Side-chain recognition between a minibinder and a bacterial carrier domain

The surface covered by the binder was a largely helical patch on a bacterial carrier domain-containing protein, where aromatic and aliphatic side chains lay among small polar and charged ones. The binder was a helical miniprotein of 74 residues. All structures and binding outcomes described here came from a model, and none was measured.

Target sequence: MKDKVIEILKDNRPDIDDVENAELVEDGLLDSFDIVTLVSEFDKAFGISIDGADITPDNFNTVEAIVEMLKKNGAK

Starting binder sequence: SNARDAIVQRIKDLIEDQDDELIQLAGDLFVAAETDSDAKGKKKDLLGSFYKDHVENSDEPISELDFVKKVFGL

Computed backbone of the complex, before any changes:
Amino acid sequence: MKDKVIEILKDNRPDIDDVENAELVEDGLLDSFDIVTLVSEFDKAFGISIDGADITPDNFNTVEAIVEMLKKNGAK
Amino acid sequence: SNARDAIVQRIKDLIEDQDDELIQLAGDLFVAAETDSDAKGKKKDLLGSFYKDHVENSDEPISELDFVKKVFGL
Repeated sequence: MKDKVIEILKDNRPDIDDVENAELVEDGLLDSFDIVTLVSEFDKAFGISIDGADITPDNFNTVEAIVEMLKKNGAK
Repeated sequence: SNARDAIVQRIKDLIEDQDDELIQLAGDLFVAAETDSDAKGKKKDLLGSFYKDHVENSDEPISELDFVKKVFGL
């Protein structure tokens, strides 16, 4: 799961260095459009439908937070 | 297309601005962004400008993320 999340992040934002260790939202690396785009990519990649209430800055701030949010929404 | 029309309608529902040309352009640029990275940047700039000009200055503005979520039906 984690490796697939990292791959999708790199595919959508190849300009972000070291995504695995970044504070993606806190450091201004992802904007609101990036987050919504990533939701669509994650829904497709994991065959889920992420709950809108879980689409928050905190849940997208790190790879680990994204992974936990995806697990909550049924990703395996 | 239906996806473009849905986005245009969501933007119209979020703002009371009647500038239909700007709203139609936002829909066109969003659809085009699926095929061209330059068009994706224009979509971001348009919706970001709309948020800044029409939403951020209200009494209790929703966040930019919440605005964009509503535009995309989330």

In the starting complex, the binder's third helix lay against Asp31 and Phe33 of the target. Its fourth helix and the following loop covered the target's Ser32, Phe33, Ile35 and Val36 and reached across to Gly52, Ile55, Thr56 and Pro57. Each step was made on the best design so far, called the parent sequence, and compared with it.

The first step was K40R+L47R+F72L. In the binder, Lys40 had grazed the target's Asn12 and Thr37, Leu47 had rested on Phe33, and Phe72 had covered Phe33 and Val36. Predicted binding was weaker. The variant could not be placed reliably on the target, so its contacts were unknown, but a charge at position 47 and a smaller side chain at 72 may have left the target's aromatic ring less well covered.

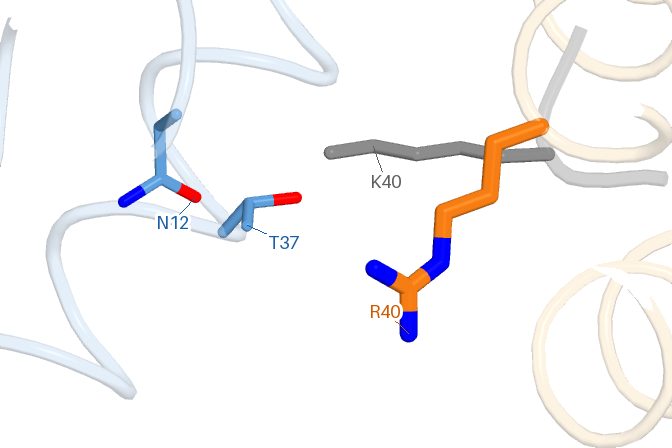
K40R is laid onto the parent's pose near target Asn12 and Thr37, with the old side chain gray, the new one orange and target residues blue. The close-ups each come from a single predicted structure, whose polar contacts are dashed; the discussion ignores those that don't recur across predictions.

The second step, K40T+K44R+L47Q, altered the third helix. Besides the peripheral Lys40, it replaced Lys44, which formed a salt bridge with target Asp31, and Leu47, which shared target Phe33 with Lys44. This variant was a poorer predicted binder and had no well-defined binding mode. Arginine preserved the charge at 44, so suspicion fell on the polar glutamine or the short threonine, though neither was tested alone.

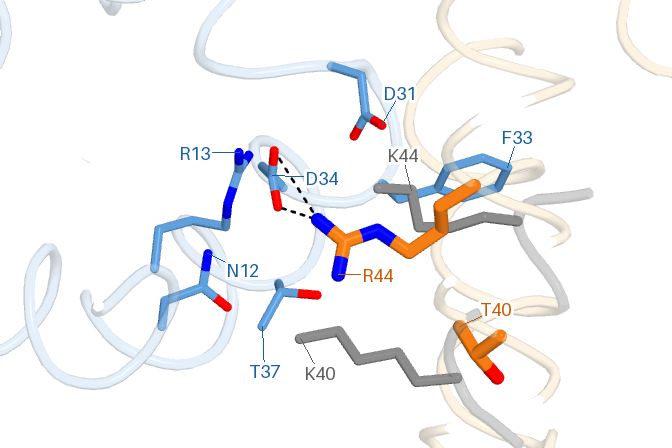
K44R and K40T are shown with target Asn12, Arg13, Asp31, Phe33, Asp34 and Thr37.

In D28K+E64Y+L65V, the binder's Asp28 had made no lasting contact, and Glu64 had leaned on target Ser32. Leu65 had formed a backbone hydrogen bond with that serine and nestled among the target's Ser32, Ile35, Thr56 and Pro57. By the model, the variant was less likely to bind. Its placement was uncertain, but shortening so well surrounded a leucine was a plausible cause.

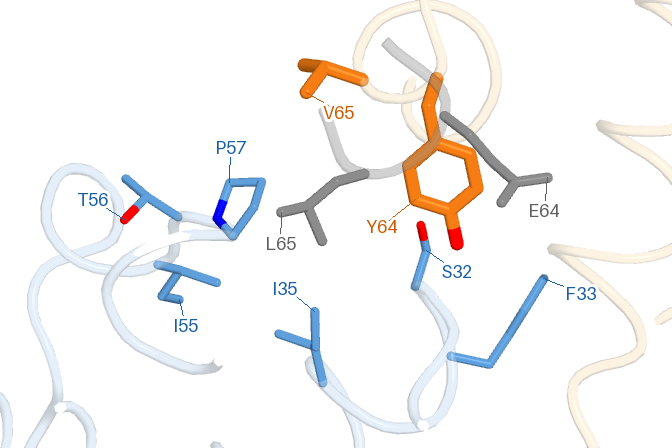
L65V and E64Y are overlaid on the parent's pose beside target Ser32, Phe33, Ile35 and Ile55 to Pro57.

The single substitution L74S changed the binder's terminal residue, which had lain against target Val36 and Ile55. It was predicted to be damaging. No dependable complex emerged, but a small hydroxyl side chain presumably could not cover those two nonpolar residues as leucine had.

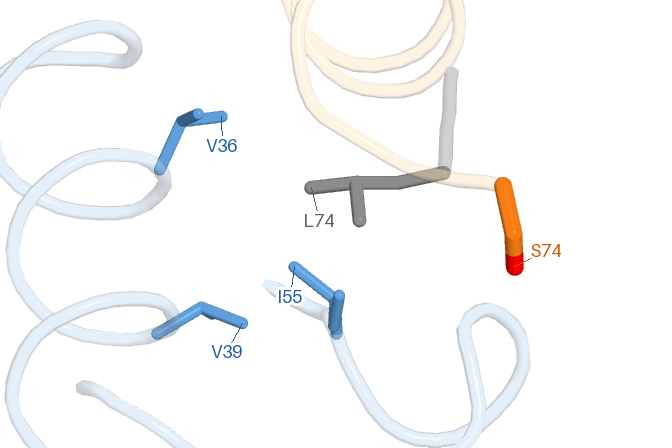
L74S is overlaid on the parent's pose with target Val36, Val39 and Ile55.

Next came L65V alone, at the leucine lodged between the target's Ser32 and Ile35 and its Thr56 and Pro57. The result was expected to be a weaker binder. Although its contacts remained unresolved, it suggested that hydrophobic character was not enough here: valine is shorter and branches nearer the backbone, and probably lacked the reach.

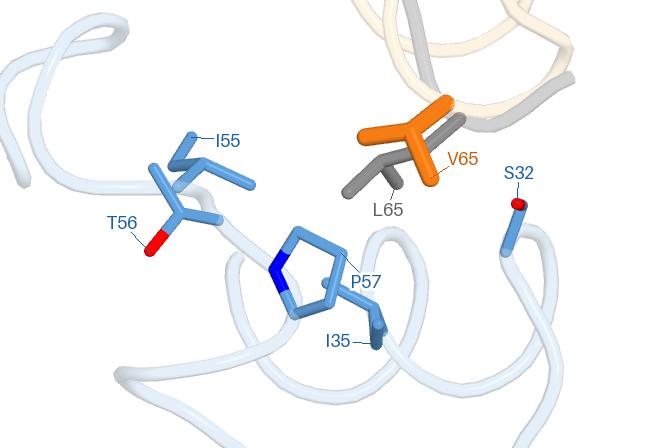
L65V is shown among target Ser32, Ile35, Ile55, Thr56 and Pro57.

The step G48P+L65M+L74M replaced the binder's Gly48, which only brushed target Phe33, along with the leucines lying on target Ile35 and Val36, respectively. Predicted binding weakened, and the model settled on no clear arrangement. Proline may have distorted the third helix, since it cannot donate a backbone hydrogen bond, and flexible methionines may have fitted less snugly than the leucines.

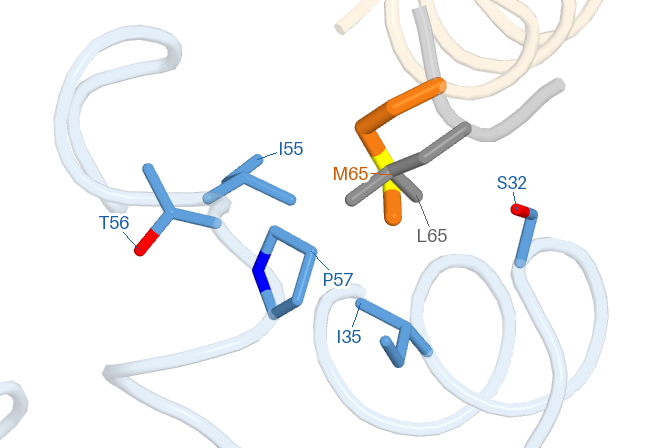
L65M is shown with target Ser32, Ile35 and Ile55 to Pro57.

L47Y+L65N+V68A changed three aliphatic binder residues: Leu47 on target Phe33, Leu65 beside target Ile35, and Val68, which spanned target Ser32, Phe33 and Val36. The combination made a poorer predicted binder, with no trustworthy geometry. A polar amide at 65 and a lone methyl group at 68 probably removed useful nonpolar surface, while the part played by tyrosine could not be separated.

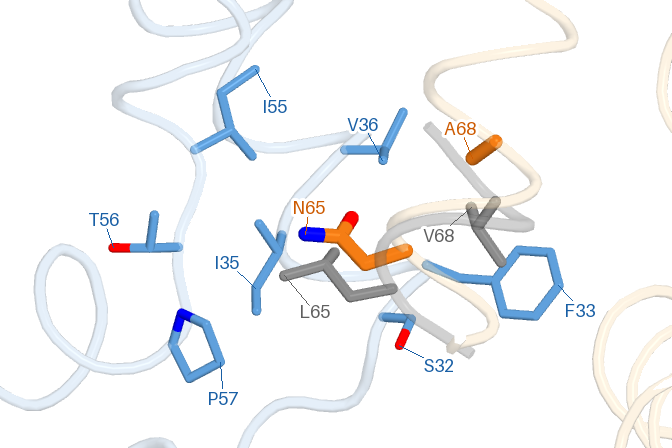
L65N and V68A are superimposed on the parent's pose near target residues including Ser32, Phe33, Ile35 and Val36.

In K44W+G48N+E64Q, the outgoing Lys44 had paired with target Asp31, Gly48 had skimmed target Phe33, and Glu64 had touched target Ser32. The model found this variant less likely to bind and left its orientation in doubt. Tryptophan cannot form a salt bridge, which offered one explanation, and added bulk near the target's ring offered another.

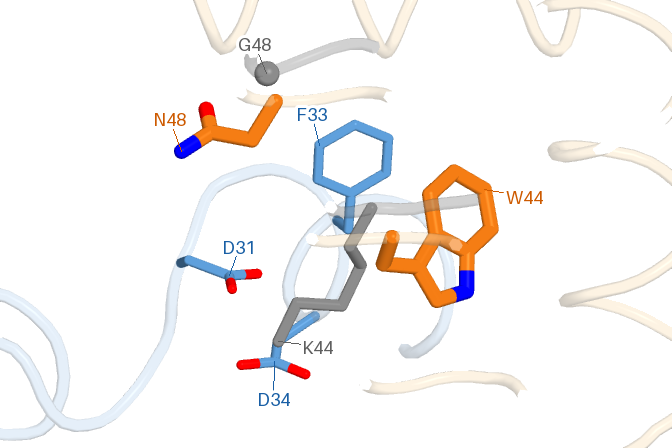
K44W and G48N are laid onto the parent's pose beside target Asp31, Phe33 and Asp34.

The following step was K43A+F72D+L74P. The binder's Lys43 had made only glancing contact with target Phe33, whereas Phe72 and Leu74 together had covered target Phe33, Val36 and Ile55. These substitutions were predicted to be damaging. No new contacts could be assigned, but aspartate would bring a charge to a nonpolar surface, and proline would lack the reach of leucine.

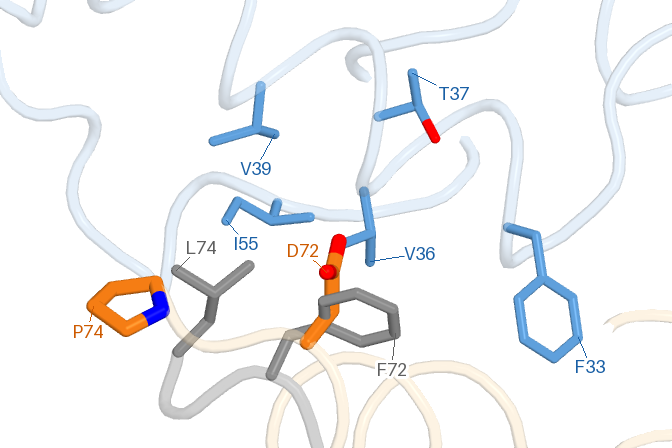
L74P and F72D are overlaid on the parent's pose with target Phe33, Val36, Thr37, Val39 and Ile55.

E64D+L65V+K69L altered the two fourth-helix neighbors on target Ser32 together with Lys69, which had hydrogen-bonded to the target backbone at Gly52 and Ile55. Predicted binding was weaker than for the parent sequence, and the complex was poorly defined. Leucine has no side-chain donor to replace the lysine's, but L65V had been unfavorable by itself, so the loss could not be pinned on position 69.

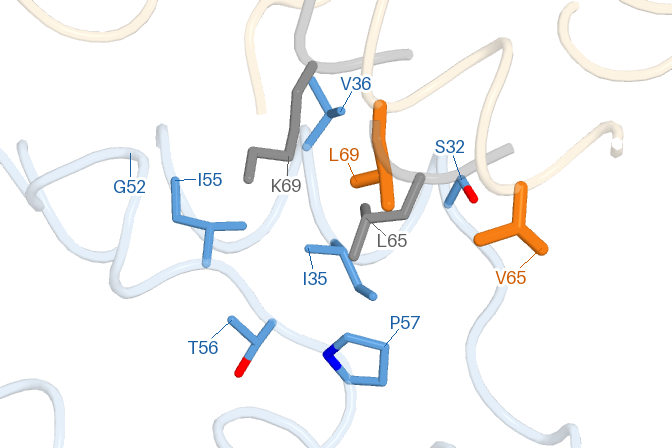
L65V and K69L are shown with target residues including Ser32, Ile35, Gly52 and Ile55.

With L65Q, the binder leucine that touched target Ser32, Ile35, Thr56 and Pro57 was exchanged on its own. The glutamine variant was expected to be a weaker binder and found no convincing seat on the target. Glutamine has ample length, so its polar amide was the likelier mismatch with this partly nonpolar site.

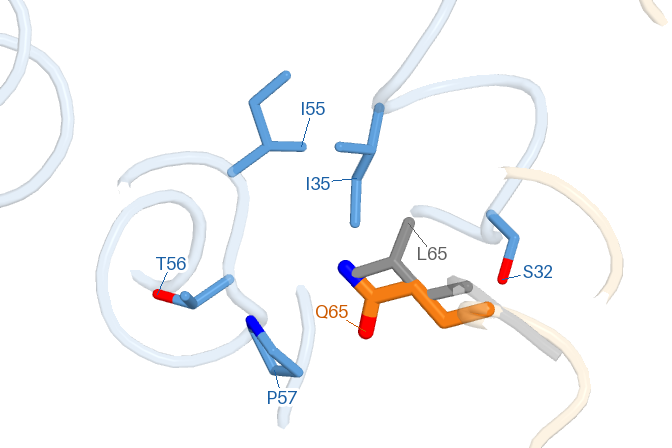
L65Q is superimposed on the parent's pose among target Ser32, Ile35 and Ile55 to Pro57.

The step L47I+E64D+L65I made chemically conservative changes to the binder's Leu47, on target Phe33, and to Glu64 and Leu65, both on target Ser32. It gave a poorer predicted binder whose contacts could not be read. Charge and hydrophobicity were essentially preserved, which pointed to side-chain shape or to the lower helix propensity of isoleucine and aspartate.

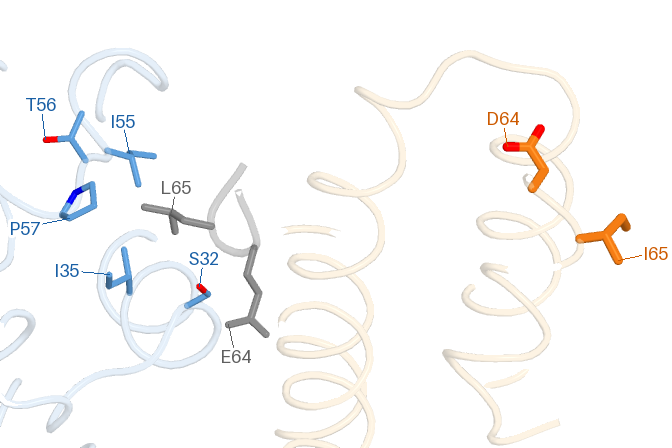
L65I and E64D are laid onto the parent's pose near target Ser32, Ile35 and Ile55 to Pro57.

In E16P+L65I+V68L, the binder's Glu16 lay in a loop without a regular target partner, Leu65 reached from target Ser32 to Pro57, and Val68 sat on target Ser32, Phe33 and Val36. Predicted binding was stronger, and this variant became the parent sequence. Pro16 gained no contact. Ile65 still touched target Ser32 and Ile35 but lost the hydrogen bond and the contacts with Thr56 and Pro57, while Leu68 kept the partners of the valine. The larger leucine may have filled that space well enough to outweigh the losses at 65, or proline may have stiffened the loop, but neither effect was isolated.

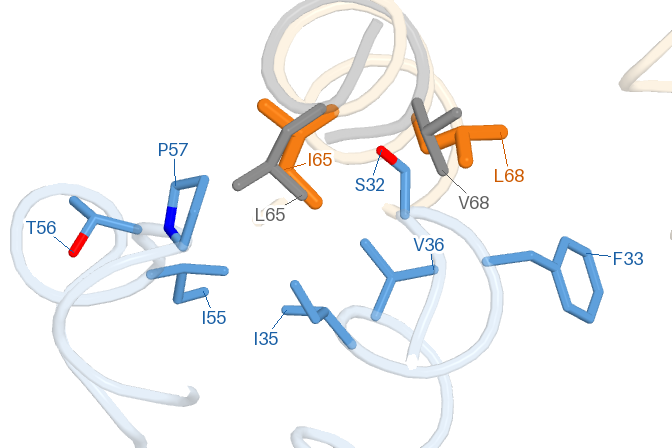
L65I and V68L are shown with target Ser32, Phe33, Ile35, Val36 and Ile55 to Pro57.

K43L then replaced a third-helix lysine that, in the new parent sequence, lay against target Phe33. The variant was far more likely to bind, by the model, and was carried forward. Leu43 lay against the same ring. Elsewhere, the binder's Lys40 settled onto target Phe33 and Thr37, and its Phe72 also reached Thr37. Leucine probably gave the ring a nonpolar partner without the cost of partly burying a charge, allowing neighboring side chains to close in.

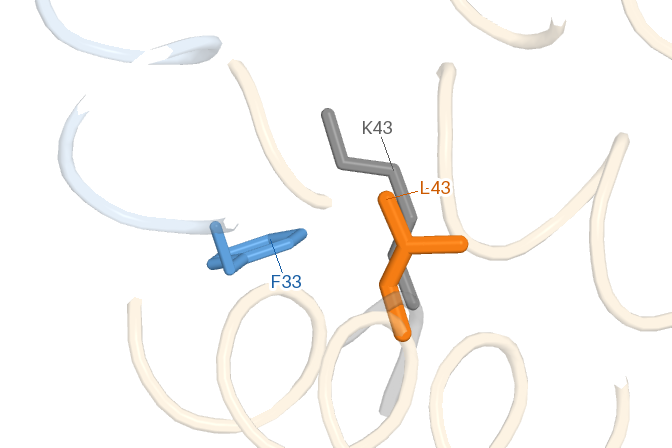
K43L is shown beside target Phe33.

At the same position, L43D exchanged the leucine resting on target Phe33 for aspartate. This was predicted to be severely damaging, and leucine was retained. The model no longer gave a credible complex. A short carboxylate is costly to strip of water and ill suited to an aromatic face, and since leucine outranked residues of either charge, the position appeared to favor a nonpolar side chain.

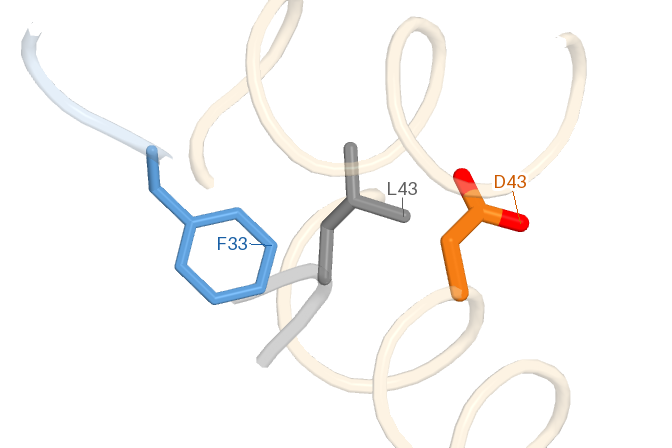
L43D is shown beside target Phe33.

The step K44R+D53F+I65L involved the binder's Lys44, which paired with target Asp31 and touched Phe33; Asp53, which had no persistent contact; and Ile65, on target Ser32 and Ile35. The result was a better predicted binder and became the parent sequence. Arg44 stayed on the ring and formed salt bridges with both Asp31 and Asp34 of the target, although it approached the like charge of target Arg13. Leu65, the starting residue, recovered its backbone hydrogen bond with Ser32 and extended to target Ile55, Thr56 and Pro57. The binder's Leu47 regained contact with Phe33, while its Phe53 found no steady partner. The broad guanidinium group and the better-fitting leucine were both plausible contributors, but the contacts revealed no role for D53F.

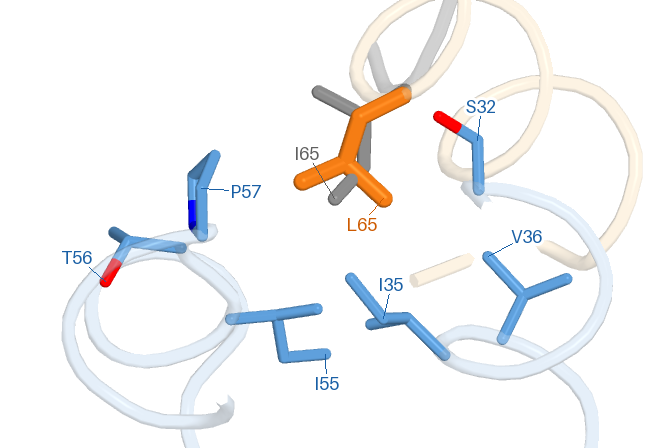
I65L is shown among target Ser32, Ile35, Val36, Ile55, Thr56 and Pro57.

E64Y+L68F+K69F placed three aromatic residues on the fourth helix. Glu64 had touched target Ser32, Leu68 had covered target Ser32, Phe33 and Val36, and Lys69 had bonded to the target backbone at Gly52 and Ile55. Predicted binding was much weaker, and the substitutions were dropped. With no reliable structure, the cause could only be inferred: the rings may have crowded the interface, and phenylalanine could not supply the lysine's hydrogen bonds.

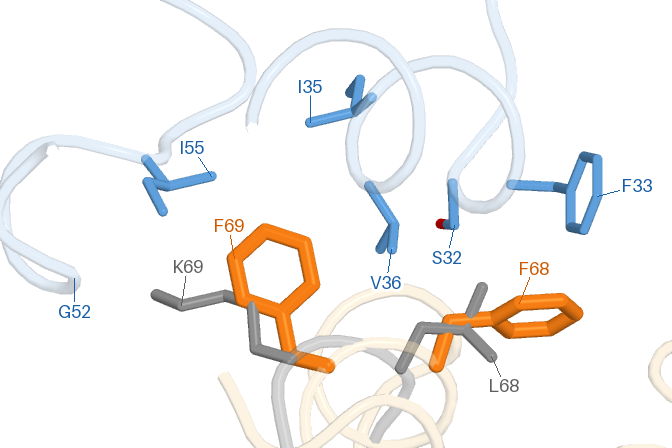
K69F and L68F are shown with target Ser32, Phe33, Ile35, Val36, Gly52 and Ile55.

The best design in the series differed from the start by E16P+K43L+K44R+D53F+V68L. It was expected to be a far stronger binder than the starting design, and its interface was modelled with confidence.

Final binder sequence: SNARDAIVQRIKDLIPDQDDELIQLAGDLFVAAETDSDAKGKLRDLLGSFYKFHVENSDEPISELDFLKKVFGL

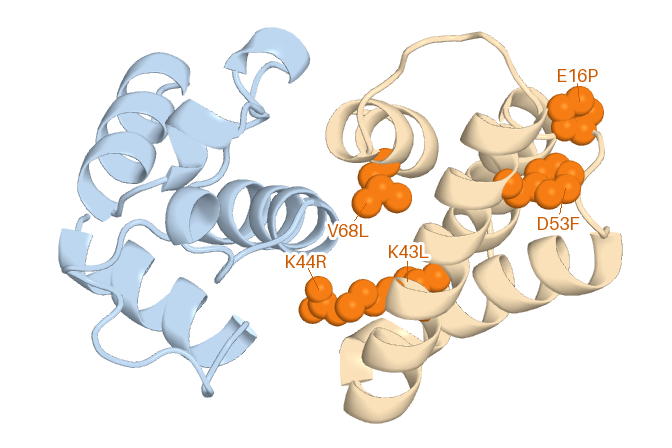
The whole final complex is shown with the target pale blue, the binder pale orange and the side chains that differ from the start as orange spheres.

For this target, the predictions favored a closely fitted nonpolar center with polar contacts at its rim. Target Phe33 was surrounded by the binder's Leu43, Leu47 and Leu68 and the long side chains of Lys40 and Arg44, with the clearest single gain coming from leucine at 43. Position 65 favored leucine for spanning target Ser32, Ile35 and Ile55 to Pro57: valine and glutamine each fared worse, and isoleucine was carried in one improved combination but reached less of the site. The binder's Phe72 and Leu74 covered target Val36 and its neighbors. At the rim, the best design used Arg44 against target Asp31 and Asp34, and Lys69 against the target backbone at Gly52 and Ile55, although neither position was varied alone. Its Pro16 and Phe53 had no demonstrated role.

The predictions argued most directly against a charge at binder position 43, a short or polar side chain at 65, and a small polar one at 74. Less directly, because the evidence came from combined substitutions, they disfavored polar or charged residues at 47 and 72, proline within the third helix, and aromatic bulk at 44, 64, 68 and 69.